The target is 60S ribosomal protein L30 from Cryptophyceae, a component of the large ribosomal subunit.

Target sequence: METKKTKHVLDSFKTRLNLVIKNGRFSIGYKTTIKLLKKGKCKLVIIANNCLSYRRLELEYYAMLNKCPVNHFFGDNIHLGNICGKPFGSCCFGILDSGNVDVSTFFE

The binder is a 125-residue nanobody, starting from this sequence: QVQLVESGGGSVQAGGSLRLSCAASGQTSSIKIWGWFRQAPGKEREGVAALLSDGSSTYYADSVKGRFTVSLDNAKNTVYLQMNSLKPEDTALYYCAAVNLPFVPQVSPKIFDYWGQGTQVTVSA

Co-folded model of the target and the binder:
Amino acid sequence: METKKTKHVLDSFKTRLNLVIKNGRFSIGYKTTIKLLKKGKCKLVIIANNCLSYRRLELEYYAMLNKCPVNHFFGDNIHLGNICGKPFGSCCFGILDSGNVDVSTFFE
Amino acid sequence: QVQLVESGGGSVQAGGSLRLSCAASGQTSSIKIWGWFRQAPGKEREGVAALLSDGSSTYYADSVKGRFTVSLDNAKNTVYLQMNSLKPEDTALYYCAAVNLPFVPQVSPKIFDYWGQGTQVTVSA
Repeated sequence: METKKTKHVLDSFKTRLNLVIKNGRFSIGYKTTIKLLKKGKCKLVIIANNCLSYRRLELEYYAMLNKCPVNHFFGDNIHLGNICGKPFGSCCFGILDSGNVDVSTFFE
Repeated sequence: QVQLVESGGGSVQAGGSLRLSCAASGQTSSIKIWGWFRQAPGKEREGVAALLSDGSSTYYADSVKGRFTVSLDNAKNTVYLQMNSLKPEDTALYYCAAVNLPFVPQVSPKIFDYWGQGTQVTVSA
């Protein structure tokens, strides 16, 4: 049972992420995202709460080295995948180019 | 409706420990995510920890990882925040919060619906 305020925040997050998918450059999944993080290509990384500890620590480490902000998504890989419009789970999502969306708006 | 009441705050020397409690009453079965937040003077309220009501998953802010532990006593409808190795930077008004969502895009005060009035934690050097 959601409140109107809470549903609006979730819908806004989902809408902005879908705009990045439509108009920007992104990565879905650990293997692709860690590769791009190591190259310093990511502007933001979103990590699901059930991401394996080794993978999460590695993603966080390279995000820190490349001064890439991290969104700690409090939901599992299935929830994150569904928000990205995918029928499968993903433990992380990388934003390389947010298009017309300011990366900071993912924290509203 | 859900009411949340925090307790356990106080003053402690750096390196010390405190355990905060948050007792819930009302329609507590609707709570899916519990959260702990804090607000230092002149700063924005920030997420500290969160926990799914089934106990399966937790979240901690980077600044508190390894020092703070969130837990839930379902029998008492009470969530706890064990704070160890406290630092002066941890000084803040600590809030308990809750929301009826199976996930949130981030542990942010804008997303949580129910709030306690807060309990003060002061850590002296």

The site includes a helix near the target's N-terminus (Thr6, Val9, Leu10, Phe13, Lys14), a strand and loop running from Asn71 to Asp76, and a helix bearing His79 and Ile83, along with Asn49 and the C-terminal residues. Numbering is sequential along each chain and follows no antibody scheme.

All structures and effects on binding described here are computed, not measured. Each step modifies the current lead, the best design so far, and its substitutions carry forward only if the variant becomes the new lead.

## Step 1: V107N

Val107, in the binder's CDR3 loop, rests against target Phe74. What does V107N do?

Prediction: Predicted binding is much weaker, and the nanobody has no reliable placement. Asparagine is close to valine in size but polar, so this contact with an aromatic ring probably needs a hydrophobic side chain.

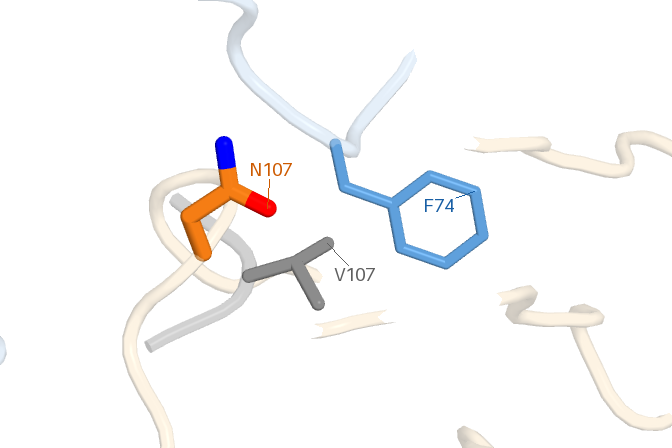
V107N beside target Phe74, with the old side chain in gray, the new one in orange and target residues in blue. Dashes in these pictures mark polar contacts in a single prediction; some don't hold up in repeat predictions, and the text doesn't count them.

## Step 2: S57A/T58L/V107L

In CDR2, binder Ser57 and the backbone of Thr58 hydrogen-bond to target Asn49, while binder Val107 meets target Phe74. How does S57A/T58L/V107L fare?

Prediction: Predicted binding is reduced, with the new contacts uncertain. Losing the serine hydroxyl or reshaping the side chain at 107 could be responsible, but their effects cannot be separated.

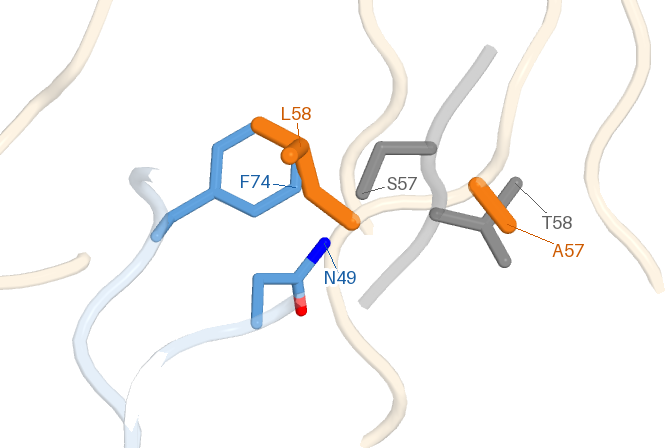
T58L and S57A near target Asn49 and Phe74, overlaid on the earlier design's pose.

## Step 3: L51Y/F103W/P105V

Binder Leu51 (CDR2) only grazes target Phe74. In CDR3, Phe103 lies against target Phe73, His79 and Ile83, and Pro105 against target Leu10, Phe13 and Phe73. What follows from L51Y/F103W/P105V?

Prediction: The variant has weaker predicted binding and no well-defined pose. Larger rings may crowd their surroundings, and removing proline may loosen the loop.

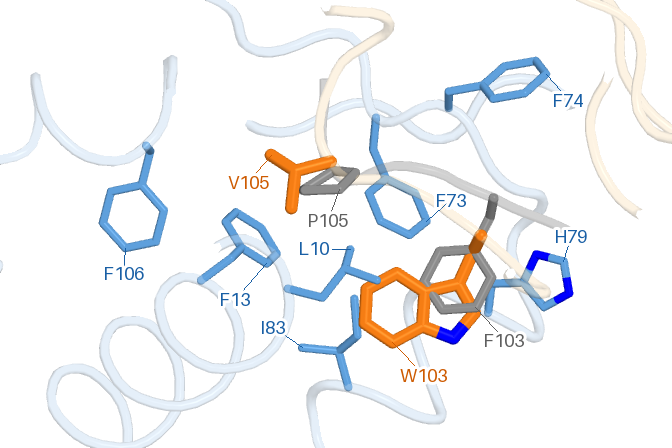
F103W and P105V among target Leu10, Phe13, Phe73, His79 and Ile83.

## Step 4: L101S

Leu101 in the binder's CDR3 touches Thr6 and Leu10 on the target's N-terminal helix. What is the effect of L101S?

Prediction: This substitution reduces predicted binding and leaves the docking uncertain. Serine is probably too short and polar to cover the helix surface as leucine does.

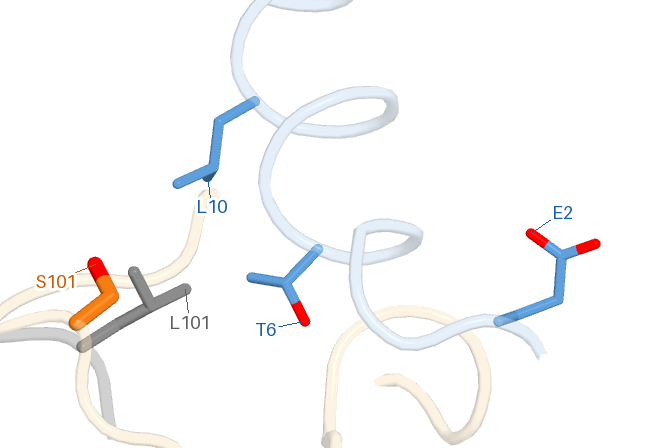
L101S with target Glu2, Thr6 and Leu10.

## Step 5: L52F/V104G

Binder Leu52 (CDR2) and Val104 (CDR3) both contact target Phe74, and Val104 also shares a backbone-to-backbone hydrogen bond with it. What happens with L52F/V104G?

Prediction: Predicted binding is greatly reduced, and no dependable complex emerges. Glycine can still form backbone hydrogen bonds, but it removes a nonpolar side chain and adds flexibility. The bulkier phenylalanine may also contribute.

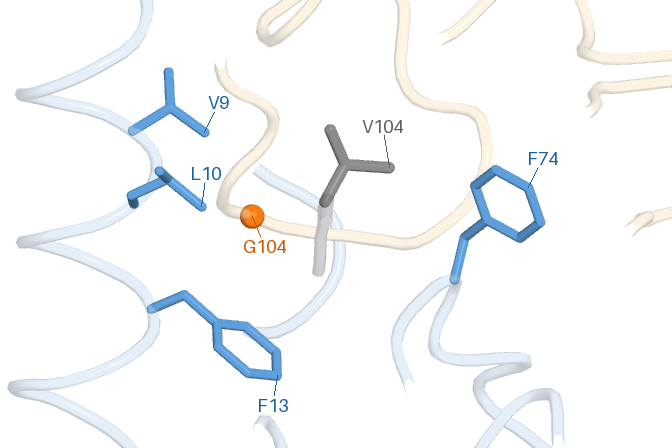
V104G near target Val9, Leu10, Phe13 and Phe74, overlaid on the earlier pose.

## Step 6: Y59I/V107R/I111L

Binder Tyr59 (CDR2) contacts target His72 and Phe74, and binder Val107 shares that phenylalanine. Ile111 (CDR3) touches target Val9 and makes a backbone hydrogen bond to target Thr6. Where does Y59I/V107R/I111L leave the design?

Prediction: Binding is predicted to be far weaker, with the interface unresolved. A charge at 107 is a plausible cause given step 1, though the other substitutions may share the blame.

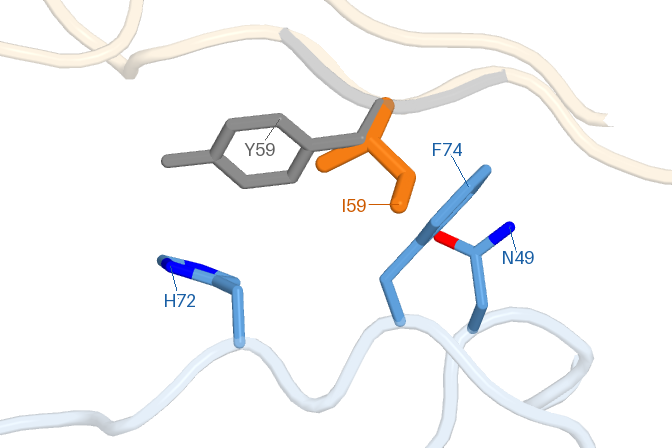
Y59I near target Asn49, His72 and Phe74, overlaid on the earlier pose.

## Step 7: S57M/P102M/F103Y

Binder Ser57 hydrogen-bonds to target Asn49. In CDR3, Pro102 brushes target His79, and Phe103 sits against target Phe73, His79 and Ile83. What does S57M/P102M/F103Y do?

Prediction: Predicted binding is much stronger, and this variant becomes the current lead. Met57 trades the hydrogen bond for contact with target Asn49, Phe74 and Gly75. Tyr103 keeps the old ring's partners and adds target Leu10, while Met102 remains marginal. Elsewhere, binder Asp113 gains contact with target Glu2. Broader coverage at 57 and 103 probably helps, although no single substitution can be credited.

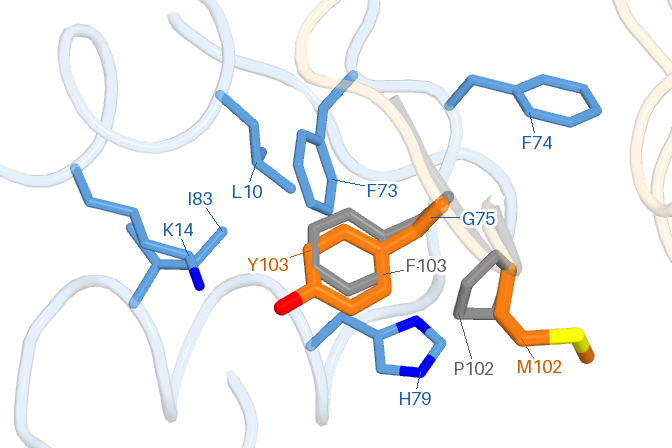
F103Y and P102M with target Leu10, Lys14, Phe73, His79 and Ile83.

## Step 8: Y103D/P105Y/D113Y

Binder Tyr103 now contacts target Leu10, Phe73, His79 and Ile83, and binder Pro105 meets target Leu10 and Phe13. Asp113 (CDR3) touches target Glu2 and hydrogen-bonds to target Thr6. How does Y103D/P105Y/D113Y compare?

Prediction: Predicted binding is sharply reduced, and the binder cannot be placed with confidence. Aspartate likely suits the largely nonpolar patch poorly, and tyrosine may not fit in proline's place.

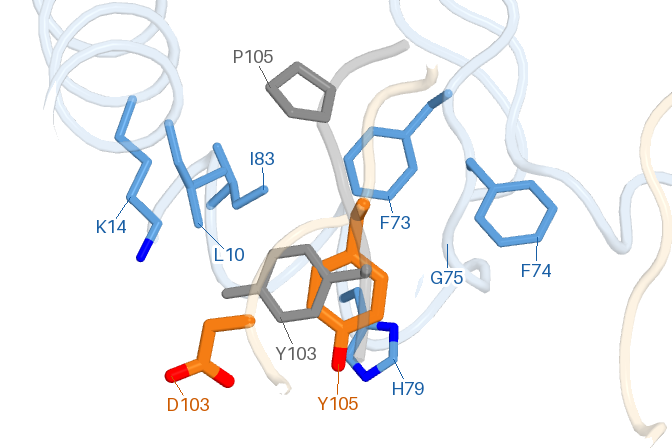
Y103D and P105Y near target Leu10, Phe73, His79 and Ile83, overlaid on the earlier pose.

## Step 9: Q106E/V107I

In CDR3, Gln106 hydrogen-bonds to target Asn71 and leans on target Phe107, while Val107 contacts target Phe74. What comes of Q106E/V107I?

Prediction: The pair improves predicted binding and joins the current lead. Glu106 loses the hydrogen bond but stays against target Phe107, and Ile107 stays against target Phe74. Binder Pro105 gains a backbone hydrogen bond to target Asn71 and contact with target Phe107, whose backbone now accepts a hydrogen bond from binder Lys110. Isoleucine keeps valine's branching and adds a carbon, which may fill the space better, but either substitution could drive the gain.

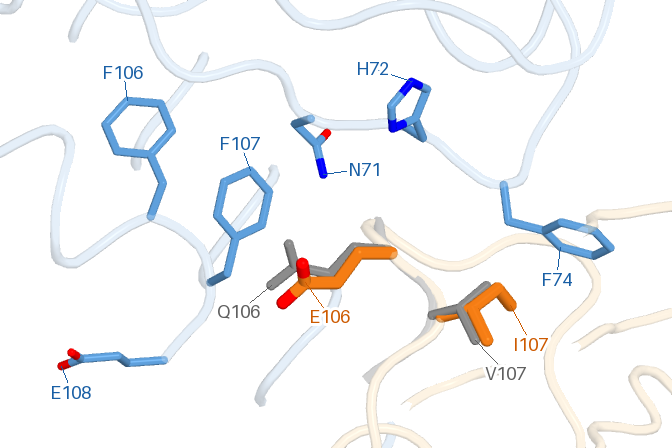
Q106E and V107I with target Asn71, His72, Phe74 and Phe107.

## Step 10: M57S/P105I/I111L

Binder Met57 spans target Asn49 and Phe74 to Asp76. Binder Pro105 contacts target Leu10, Phe13, Phe107 and Asn71, and binder Ile111 touches target Val9. What does M57S/P105I/I111L change?

Prediction: Much weaker binding is predicted, without a trustworthy pose. Serine gives up methionine's reach, and replacing proline may disturb the shape of CDR3.

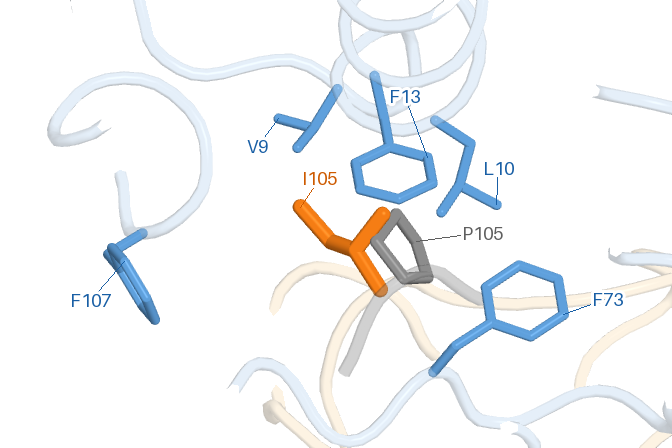
P105I among target Val9, Leu10, Phe13, Phe73 and Phe107.

## Step 11: Y114D

Tyr114, at the end of the binder's CDR3, makes only glancing contact with target Met1. Does Y114D matter?

Prediction: Predicted binding is essentially unchanged, so the current lead keeps tyrosine. Aspartate finds no consistent partner on the target, and there was probably little to lose here in this design.

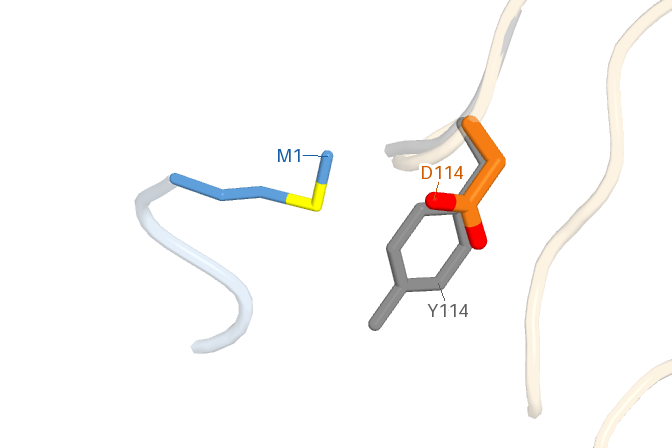
Y114D beside target Met1.

## Step 12: I111S

Binder Ile111 lies against target Val9. What is the result of I111S?

Prediction: Predicted binding is stronger, making this the current lead. Ser111 only skims target Thr6, but binder Tyr114 gains a hydrogen bond to target Lys4. Binder Pro105, Glu106 and Lys110 give up their close contacts with target Phe107. A smaller residue may let the loop settle differently, though the contacts alone do not explain the gain.

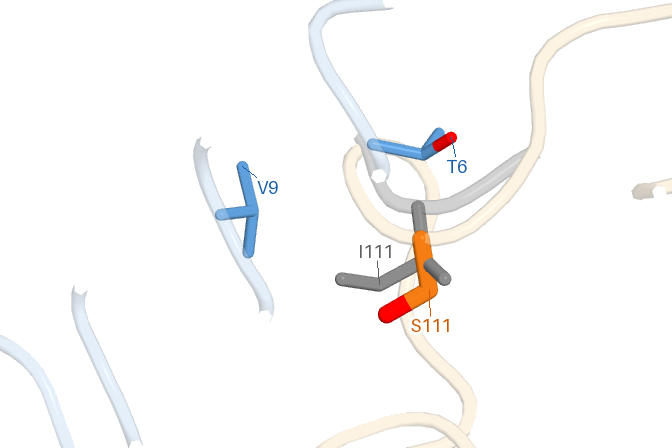
I111S with target Thr6 and Val9.

## Step 13: Y103L

In the current lead, binder Tyr103 nestles among target Leu10, Lys14, Phe73, His79 and Ile83, and hydrogen-bonds to that lysine. How does Y103L fare?

Prediction: Predicted binding is much reduced. Leucine still reaches target Leu10, Phe73 and His79 but loses Lys14 and Ile83. Binder Pro105 gains target Val9 but loses its bond to target Asn71, and binder Ala50 and Met57 lose target Phe74 and Asp76, respectively. The long, hydroxyl-tipped ring appears to anchor the wider interface.

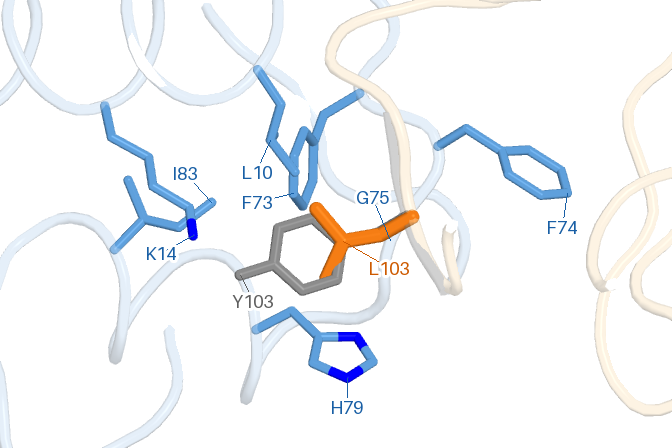
Y103L among target Leu10, Lys14, Phe73, His79 and Ile83.

## Step 14: E106P

Binder Glu106 now makes only light contact with target Asn71, His72, Phe74, Phe106 and Phe107. What does E106P do?

Prediction: The result is far weaker predicted binding and an unsettled pose. Such light contacts hardly explain the loss. More likely, a second proline directly after binder Pro105 forces an unsuitable backbone shape.

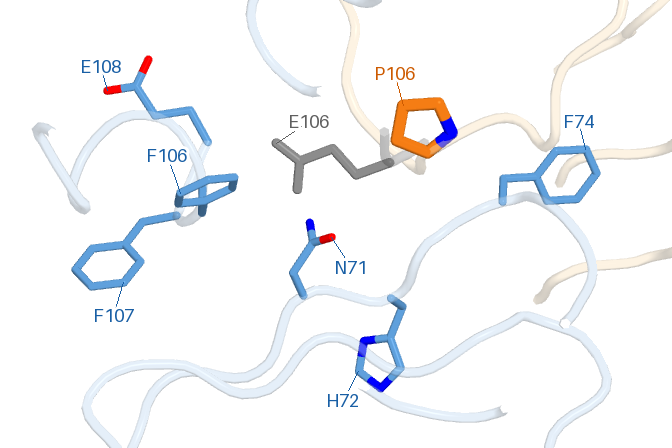
E106P near target Asn71, His72, Phe74 and Phe107, overlaid on the earlier pose.

## Step 15: Y59E/K110P

Binder Tyr59 rests on target Phe74, and Lys110 (CDR3) on target Glu108. What follows from Y59E/K110P?

Prediction: Together they greatly reduce predicted binding, and no clear interface remains. Glutamate puts a charge where two aromatic residues met, while proline removes a positive charge near an acidic residue and restricts the loop. Either could be costly.

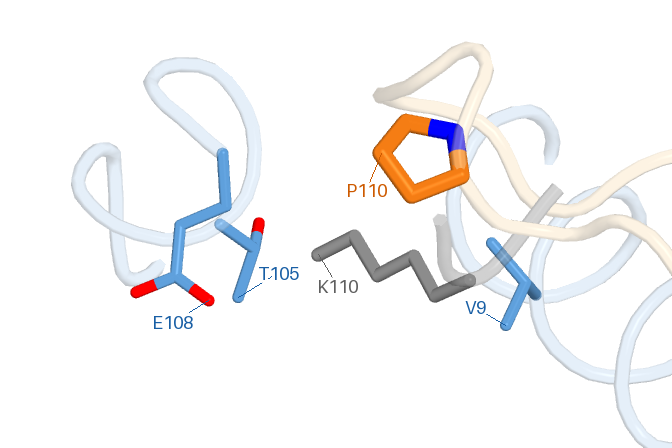
K110P near target Val9, Thr105 and Glu108, overlaid on the earlier pose.

## Step 16: Y59N/L101V/Y114E

Binder Tyr59 contacts target Phe74, binder Leu101 covers target Thr6 and Leu10, and binder Tyr114 hydrogen-bonds to target Lys4. How does Y59N/L101V/Y114E compare?

Prediction: Binding is expected to be much weaker, and the new contacts are unclear. All three side chains shrink, which probably thins contact with both the target's loop and its helix.

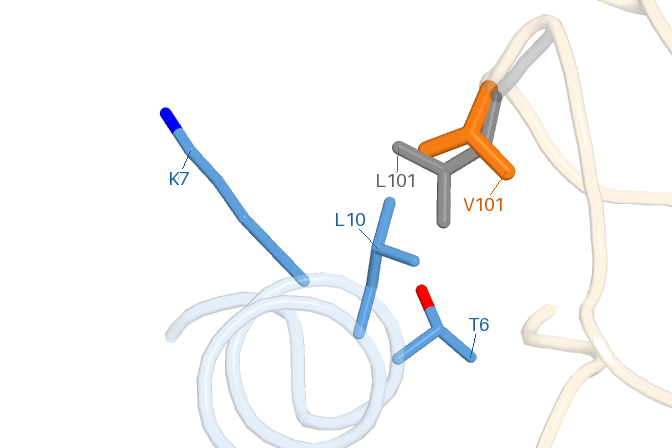
L101V near target Thr6, Lys7 and Leu10, overlaid on the earlier pose.

## Step 17: Y103R

Binder Tyr103 occupies the patch around target Phe73 and hydrogen-bonds to target Lys14. What happens with Y103R?

Prediction: Predicted binding is severely reduced, with no convincing placement. Arginine is long and can hydrogen-bond, but it lacks the aromatic ring, and the nearby lysine may repel it.

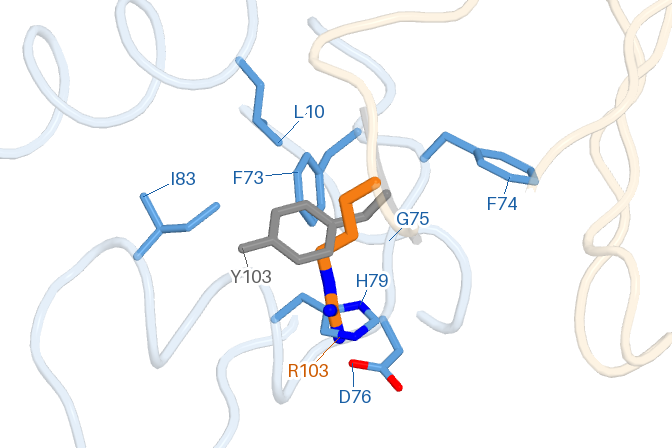
Y103R near target Leu10, Phe73, His79 and Ile83, overlaid on the earlier pose.

## Step 18: I33R/S111V

Ile33, in the binder's CDR1, presses against target Phe74, while binder Ser111 scarcely reaches target Thr6. What is the effect of I33R/S111V?

Prediction: The variant shows much weaker predicted binding and an uncertain orientation. Arginine may disrupt the nonpolar cluster around the phenylalanine, and valine may undo the benefit of serine at 111.

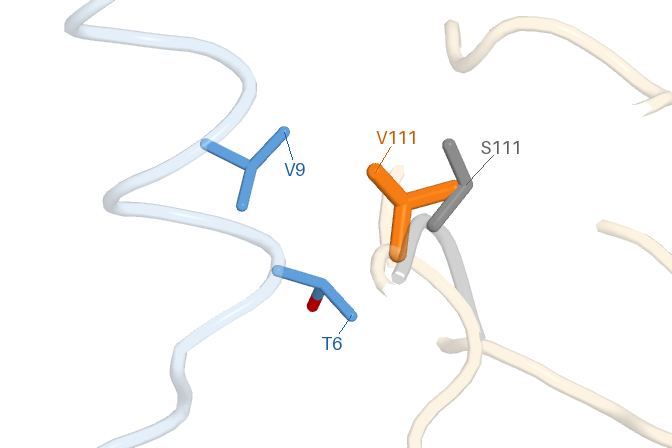
S111V near target Thr6 and Val9, overlaid on the earlier pose.

## Step 19: Y59I/L101Q/Y103F

Binder Tyr59 meets target Phe74, binder Leu101 meets target Thr6 and Leu10, and binder Tyr103 bridges target Phe73 and Lys14. What does Y59I/L101Q/Y103F do?

Prediction: Predicted binding is far weaker, and the complex is poorly defined. Phenylalanine lacks the hydroxyl for bonding to the lysine, but losing the ring at 59 or adding polarity at 101 may matter as much.

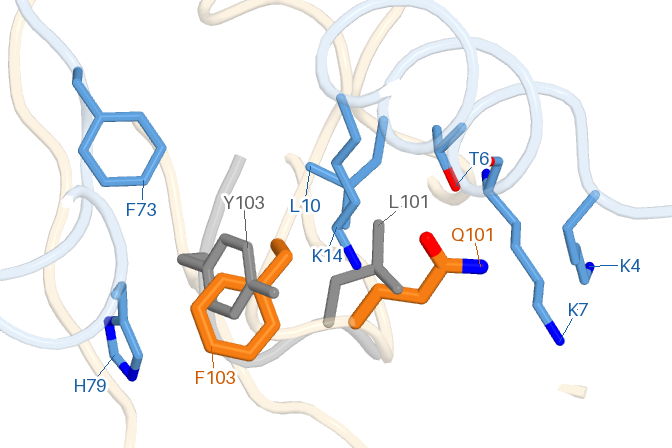
Y103F and L101Q near target Thr6, Leu10, Lys14 and Phe73, overlaid on the earlier pose.

## Which design comes out best?

The design from step 12 carries S57M/P102M/F103Y/Q106E/V107I/I111S. Its predicted binding is much stronger than that of the starting nanobody, and its interface is modelled with confidence.

Final sequence: QVQLVESGGGSVQAGGSLRLSCAASGQTSSIKIWGWFRQAPGKEREGVAALLSDGSMTYYADSVKGRFTVSLDNAKNTVYLQMNSLKPEDTALYYCAAVNLMYVPEISPKSFDYWGQGTQVTVSA

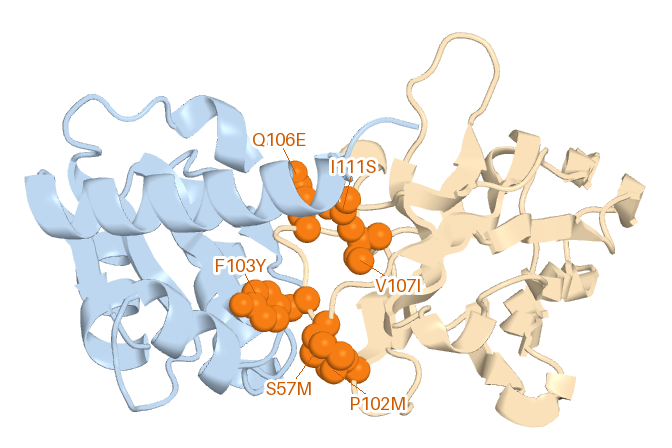
The whole final complex, with the target in pale blue, the binder in pale orange and side chains that differ from the start as orange spheres.

## What does this target want from a binder?

The predictions favor a hydrophobic collar around target Phe74, formed by binder Ile33, Ala50, Met57, Tyr59, Val104 and Ile107. They also favor tyrosine at binder position 103, where it covers a largely nonpolar patch and hydrogen-bonds to target Lys14. Neither leucine nor arginine can stand in for it.

Along the target's N-terminal helix, the preferred design has nonpolar Leu101 and Pro105, a small serine at 111, and hydrogen bonds from Asp113 and Tyr114. Backbone hydrogen bonds tie binder Thr58, Val104 and Pro105 to target Asn49, Phe74 and Asn71, respectively.

The predictions argue against polar replacements at binder positions 101 and 107, and against proline at 106. Charges at 33 or 59, glycine at 104 and replacing Pro105 also look unfavorable, although those substitutions appear only in combination with others.